# Fitting a minibinder to a DUF1798 family protein

A phenylalanine, first of an adjacent pair, marks this site on a DUF1798 family protein from Bacillaceae. A 68-residue minibinder meets the site with two helices. All structures and binding changes here come from computer prediction, not laboratory measurement.

Target: MYEQLRRLTNELLKYNDEILQIAEKAVNSHEQPDFFQQVKPFADAVSQTVEKWRQEALAWIRTERPQHVHSQQIEATSENIEKIVVEAFYPAVKLRRLKQFHQSIDYTLTLVSERLEMRSNQ

Starting binder: YDDDDDEDDDQEIVLKEMLQELKRYLKKNGNKEEAREFIREMVEFMTEKIPGYSEDEIIELVKKALGI

Structure prediction before any mutation:
């Protein structure tokens, strides 16, 4: 039933790690990003996964009512990923703030993954 | 948790950097059809990905950056 949600959650965990790696590289290298070759393709791929994940996670919460996972966390995580996926490419953006978003996103994605493995106790 | 002041600054920074990239691209590329497509793609992307700015605001900022 929720195998696609679990798969999408794992994809976002990997993207969240990639976002941090991109941000650290951008700060260290000072290279200018290429919009068509780097920024747009990555941001679009992440956004497609986030939107599918958001839909599936909200439906899951509505149906299974997993313990300690709420729709507000899903919406906030979706918004935060969309924000930092672009910001990661631009070194003038503060890395410490991006790391705080990364940690918050990782927490919620990990929580969703754990509840799916526990078969969603509520 | 959000810090609203820092968030607005970060998004303005991203927008300014993207407008500078647009300007650099257009100075180097003389192909009018490719330039139009690049502008369209970047305006659409900025509108979708940079909250706090409407499409009209993005278009005006692009026009101003390009001198049109």
């Amino acid at each position: 039933m929720y195998e696609q949600l679990r798969r999408l959650t794992n994809e976002l965990l990997k993207y969240n790690d990639e976002i941090l790696q991109i941000a650290e590289k951008a700060v260290n290298s000072h290279e200018q990003p290429d919009f068509f070759q780097q920024v747009k393709p990555f941001a679009d791929a992440v956004s497609q996964t986030v939107e599918k994940w958001r839909q599936e996670a909200l439906a899951w919460i509505r149906t299974e009512r997993p313990q300690h996972v709420h729709s507000q966390q899903i919406e906030a995580t979706s918004e935060n990923i969309e924000k930092i996926v672009v910001e990661a490419f631009y070194p003038a953006v503060k890395l410490r703030r991006l790391k705080q978003f990364h940690q918050s996103i990782d927490y919620t994605l990990t929580l969703v993954s754990e509840r799916l493995e526990m078969r969603s106790n509520q | 948790y959000d810090d609203d002041d820092d968030e607005d600054d970060d998004q303005e920074i991203v927008l300014k950097e993207m407008l500078q990239e647009l300007k650099r691209y257009l100075k180097k590329n003389g192909n009018k059809e490719e330039a139009r497509e690049f502008i369209r793609e970047m305006v659409e992307f900025m509108t979708e990905k940079i909250p706090g700015y409407s499409e009209d605001e993005i278009i005006e900022l692009v026009k101003k950056a390009l001198g049109i």

Each mutant is built on and compared with the reference, the best design so far. Mutations are always in the binder, and the residues they touch are the target's.

## The aromatic patch

What do D3N and F38L do? Asp3 hydrogen-bonds through backbone to Arg97, and Phe38 lies against Phe35 and Phe36.

Result: The predicted effect is neutral, and the reference stays. Asn3 has no stable partner and Leu38 keeps only Phe36, so the lost contacts seem dispensable.

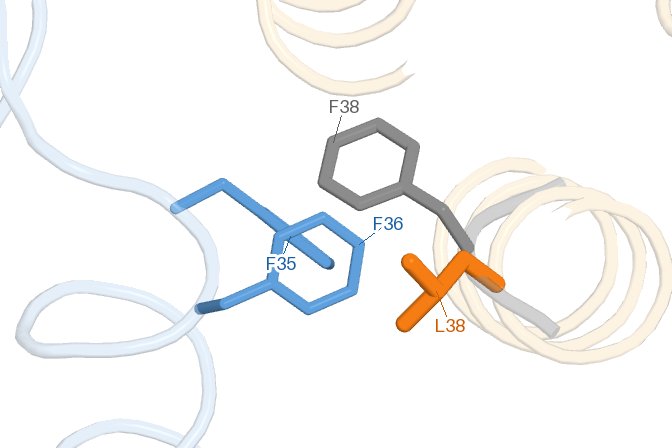
F38L beside target Phe35 and Phe36, with the old side chain gray, the new one orange and target residues blue. In every panel, a dashed line is a polar contact in that particular model; the text goes by what most predictions agree on, which may be fewer bonds.

How do D3E, E17G, F38P and M42A fare? Besides the Asp3 and Phe38 contacts, Glu17 rests on Tyr90 and Met42 on Phe35.

Result: They are predicted to be harmless but are not kept. Glu3 loses Arg97 and Gly17 only grazes Tyr90. Pro38 meets Phe36 and Ala42 meets Phe35, while binder Leu22 and Tyr25 reach Phe36, perhaps compensating for the smaller side chains.

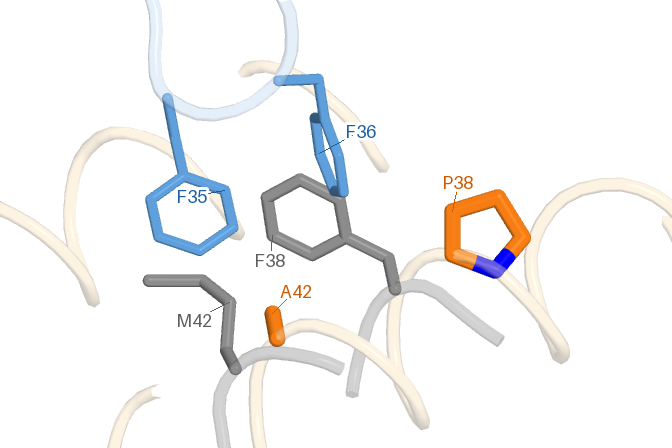
F38P and M42A with target Phe35 and Phe36.

What about M18W with E41L? Met18 touches Phe35 and Tyr90, and Glu41 touches Phe36.

Result: Predicted affinity is lower, and no reliable binding arrangement emerges. Tryptophan may be too bulky between the target's rings.

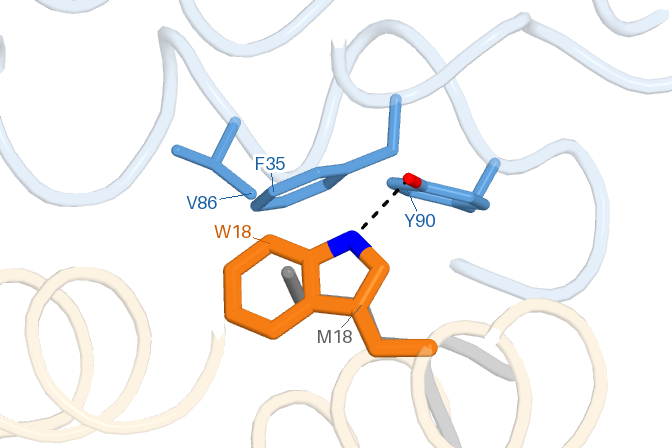
M18W with target Phe35, Val86 and Tyr90.

What happens when F45H joins D3E and F38L? Asp3 bonds to Arg97 and Phe38 covers the phenylalanine pair. Phe45, on the second helix, nestles among Phe35, Val39, Lys40, Ala43 and Val86.

Result: The mutant ranks worse, its placement uncertain. The other two mutations were tolerated earlier, so suspicion falls on polar histidine in a largely nonpolar pocket.

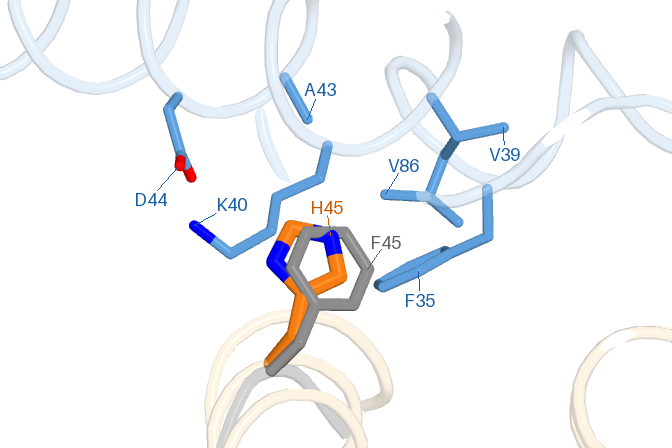
F45H with target Phe35, Val39, Lys40, Ala43, Asp44 and Val86.

## The charged edge and the Val86 surface

How does the binder respond to E7D, Q11N, E17Q and F45L? Glu7 forms a salt bridge with Lys83, Gln11 brushes Glu87, Glu17 touches Tyr90, and Phe45 occupies its pocket.

Result: The predicted effect is negative, with no dependable complex. Leucine may underfill the pocket, or aspartate may pair less well with Lys83.

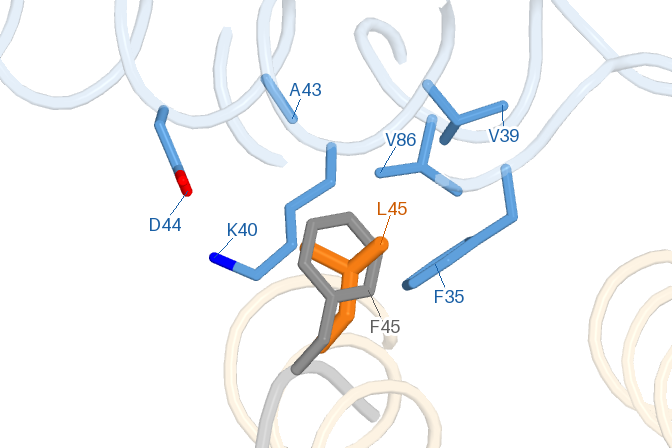
F45L with target Phe35, Val39, Lys40, Ala43, Asp44 and Val86.

What follows from D3S and M42G? Asp3 bonds to Arg97, and Met42 leans on Phe35.

Result: The pair is predicted to impair binding, and the docking becomes uncertain. Position 3 has accepted other residues and position 42 alanine, so flexible glycine may be weakening the second helix.

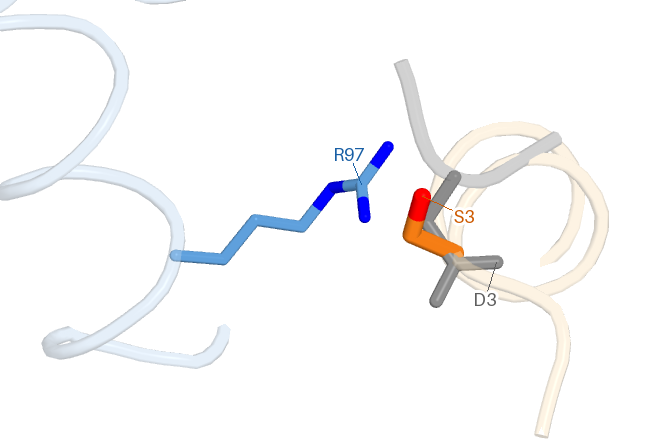
D3S near target Arg97, with the mutant laid onto the earlier design's pose.

What do D6E, E7D and M18I bring? Asp6 pairs with Lys94 and Arg97, Glu7 with Lys83, and Met18 contacts Phe35 and Tyr90.

Result: This mutant ranks worse and lacks a trustworthy pose. Both acids keep their charge, so their length may matter, though Ile18 could also contribute.

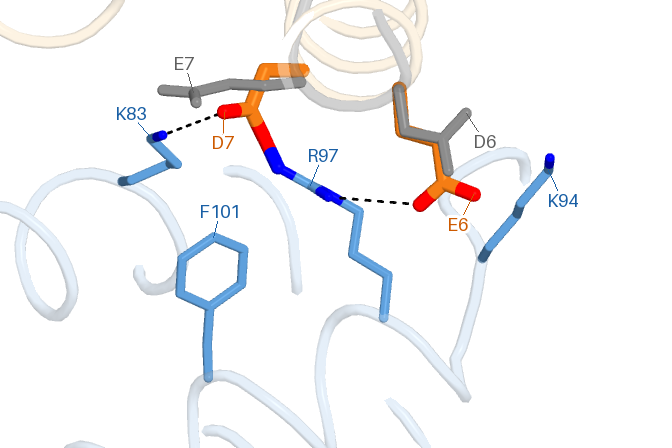
E7D and D6E with target Lys83, Lys94, Arg97 and Phe101.

And D3E, E7M, E41Q and F45L? The original residues contact Arg97, Lys83, Phe36 and the pocket beside Val86, respectively.

Result: The set is predicted to be harmful, leaving no clear pose. Methionine cannot form a salt bridge and leucine lacks a broad ring; either loss could be responsible.

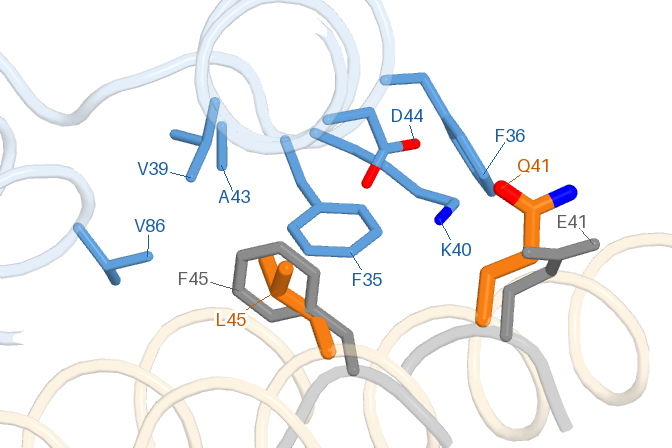
F45L and E41Q with target Phe35, Phe36, Val39, Lys40, Ala43, Asp44 and Val86.

What is the effect of D10M, E21D and K49F? Asp10 touches Val93 and pairs with Arg97, but sits near like-charged Glu87. Glu21, close to Asp34, rests on Phe35 and hydrogen-bonds to its backbone. Lys49 bonds to Ser47, pairs with Glu82 and touches Val86.

Result: Predicted affinity is higher, and this becomes the reference. Met10 lies against Glu87, Ala92, Val93, Lys94 and Arg97. Phe49 spreads over Ala43, Ser47, Glu82, Val85 and Val86. Asp21 still touches Phe35, and binder Tyr25 gains Phe36. Wider nonpolar contact and less repulsion near Glu87 plausibly outweigh the lost salt bridges, though no mutation is tested alone.

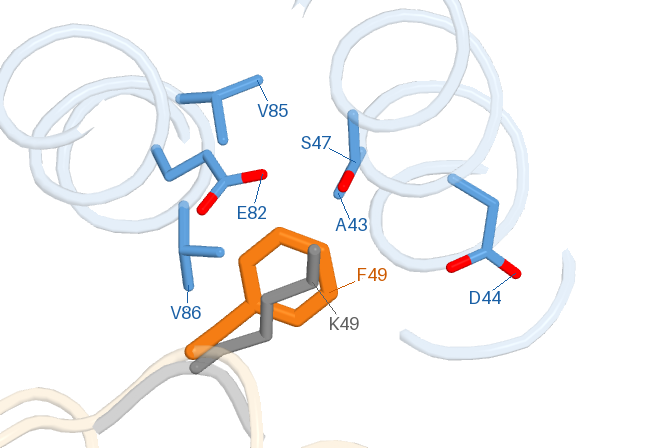
K49F with target Ala43, Asp44, Ser47, Glu82, Val85 and Val86.

## The Tyr90 loop and its surroundings

How do D9E, E17G and M42A compare? Asp9 pairs with Lys94, Glu17 touches Tyr90, and Met42 touches Phe35.

Result: Predicted affinity is about the same, so the reference stands. Glu9 keeps the salt bridge, while Gly17 and Ala42 hardly reach their partners. Those longer side chains apparently add little.

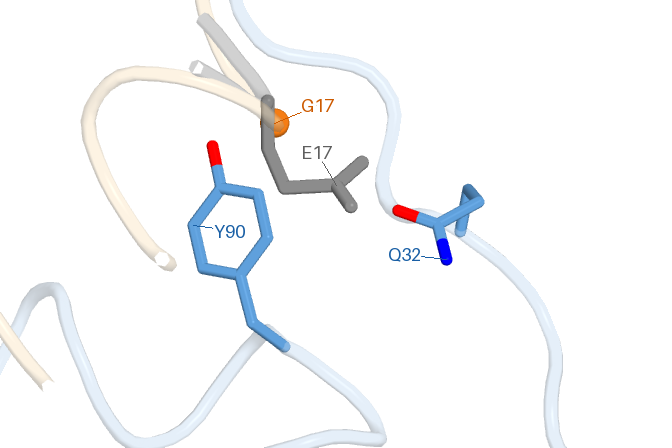
E17G with target Gln32 and Tyr90.

What comes of D6E, E17K, F38Y and F45L? Asp6 pairs with Lys94, Glu17 meets Tyr90, Phe38 meets Phe36, and Phe45 sits in its pocket.

Result: The mutant ranks far worse and cannot be placed reliably. D6E and F45L both appeared in earlier setbacks, making them likely suspects.

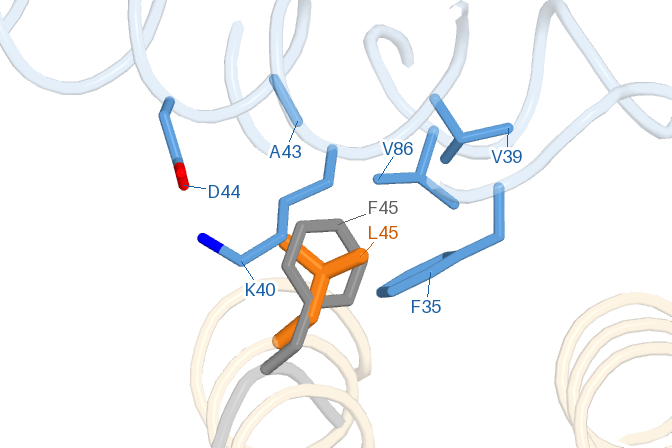
F45L with target Phe35, Val39, Lys40, Ala43, Asp44 and Val86.

What about D6E, E7Y and F45Y? Asp6 pairs with Lys94, Glu7 now with both Lys83 and Arg97, and Phe45 lies between Phe35 and Val86.

Result: The predicted effect is strongly negative, with no credible pose. Tyr7 gives up the charge, and the hydroxyl of Tyr45 may suit the nonpolar pocket poorly.

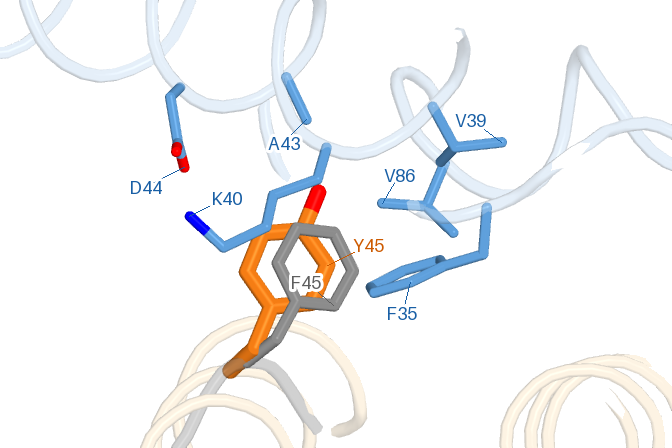
F45Y with target Phe35, Val39, Lys40, Ala43, Asp44 and Val86.

Do Q11E, E17G and Y25K matter? Gln11 has no lasting partner, Glu17 touches Tyr90, and Tyr25 touches Phe36.

Result: The mutant ranks about level and is set aside. Glu11 stays free and Gly17 skims Tyr90. Lys25 still lies on Phe36, its hydrocarbon stem perhaps standing in for the ring.

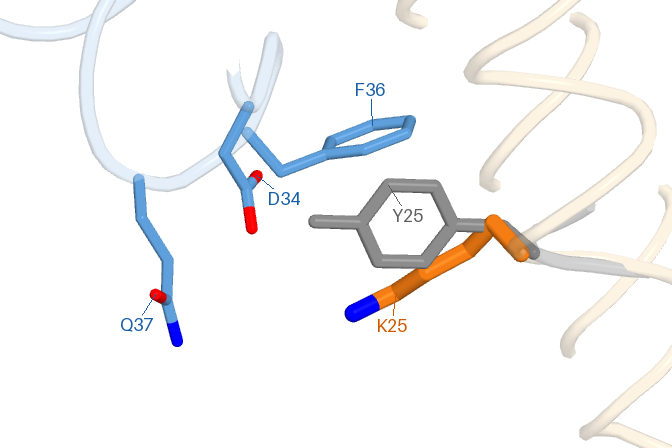
Y25K with target Asp34, Phe36 and Gln37.

## Around Phe35 and along the first helix

What do M18I, F38P, E41Q and M42A do together? Both methionines touch Phe35, while Phe38 and Glu41 touch Phe36.

Result: Predicted affinity is much higher, giving a new reference. Ile18 holds Phe35, Pro38 holds Phe36, Gln41 shifts to Lys40, and Ala42 is nearly out of contact. Binder Asp21 hydrogen-bonds to the Phe35 backbone, and binder Leu22 reaches Phe36. Compact side chains may let the target's rings settle closer. M18I and E41Q also appeared in poorer mutants, so their companions seem to matter.

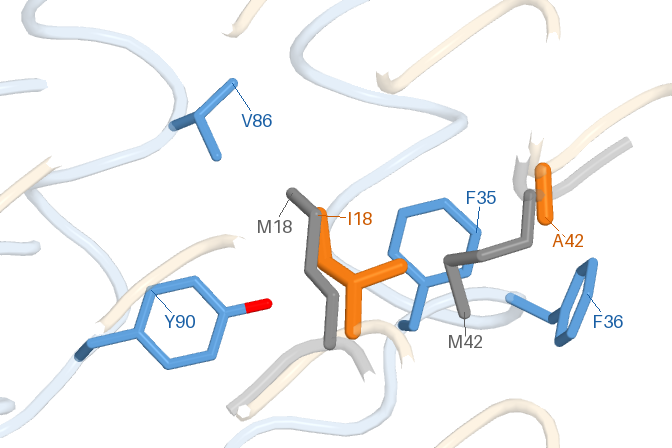
M18I and M42A with target Phe35, Phe36, Val86 and Tyr90.

How do E17P, Q41K, A42S and F45Y fare? Glu17 touches Tyr90, Gln41 touches Lys40, Ala42 grazes Phe35, and Phe45 fills its pocket.

Result: They are predicted to impair binding severely, and the pose is unresolved. Pro17 could break the first helix, Lys41 could repel target Lys40, and Tyr45 again brings a hydroxyl.

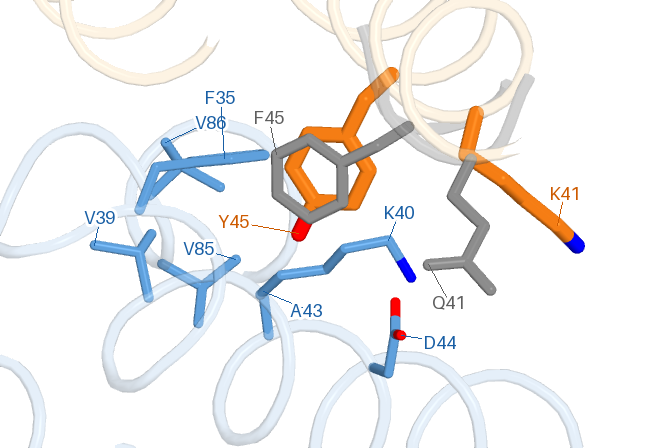
F45Y and Q41K with target Phe35, Val39, Lys40, Ala43, Asp44, Val85 and Val86.

What happens with D3Q and E17G? Asp3 now has no stable partner, and Glu17 rests on Tyr90.

Result: The pair is predicted to be helpful and becomes the reference. Gln3 remains free and Gly17 only grazes Tyr90, but binder Ile13 now reaches that ring and binder Asp9 presses against Lys94. Earlier mutants with E17G ranked level, so these contacts do not fully explain the gain.

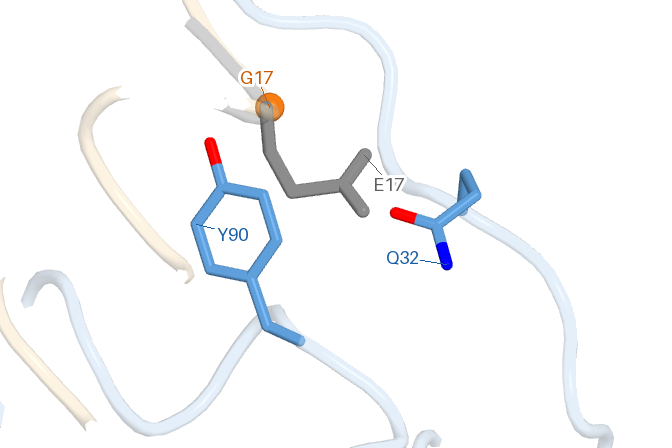
E17G with target Gln32 and Tyr90.

What do D6R, E7D, V14S and D21S change? Asp6 pairs with Lys94, and Glu7 with Lys83 and Arg97. Val14 touches Val86, Glu87 and Tyr90, while Asp21 bonds to the Phe35 backbone.

Result: Predicted affinity is far lower. Asp7 keeps its salt bridges, but Arg6 loses Lys94, Ser14 scarcely reaches its neighbours, and Ser21 touches Phe35 without the hydrogen bond. Charge reversal and lost nonpolar contact probably both contribute.

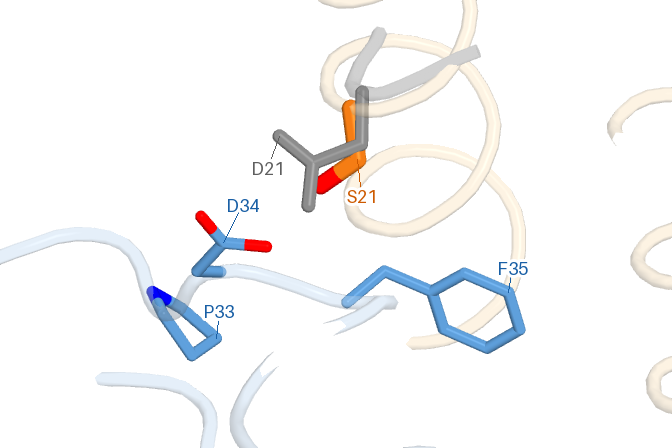
D21S with target Pro33, Asp34 and Phe35.

## What this target wants

The best design carries D3Q, D10M, E17G, M18I, E21D, F38P, E41Q, M42A and K49F. It ranks far better than the start, with a confidently predicted interface.

Final binder: YDQDDDEDDMQEIVLKGILQDLKRYLKKNGNKEEAREPIRQAVEFMTEFIPGYSEDEIIELVKKALGI

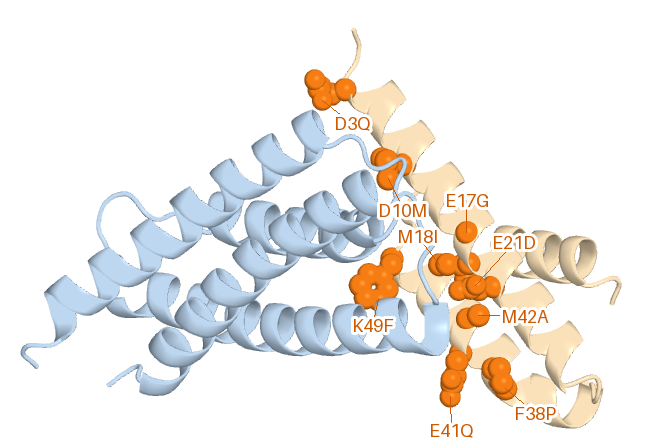
The final complex, with the target pale blue, the binder pale orange and side chains that differ from the start as orange spheres.

The predictions favor a nonpolar centre: binder Phe45 between target Phe35 and Val86, Phe49 over target Val85 and Val86, and Met10, Ile13 and Val14 along the target's Glu87 to Lys94 stretch. Around target Phe35 and Phe36, they favor compact binder residues (Ile18, Pro38, Ala42) and a backbone hydrogen bond from Asp21. Binder Asp6, Glu7 and Asp9 supply acids for target Lys83, Lys94 and Arg97.

They disfavor replacing binder Phe45, Asp6 or Glu7, since every mutant doing so ranks worse. Tryptophan at binder position 18, glycine at 42, serine at 14 and proline at 17 also look risky. Because mutations always come in groups, each of these preferences is an inference.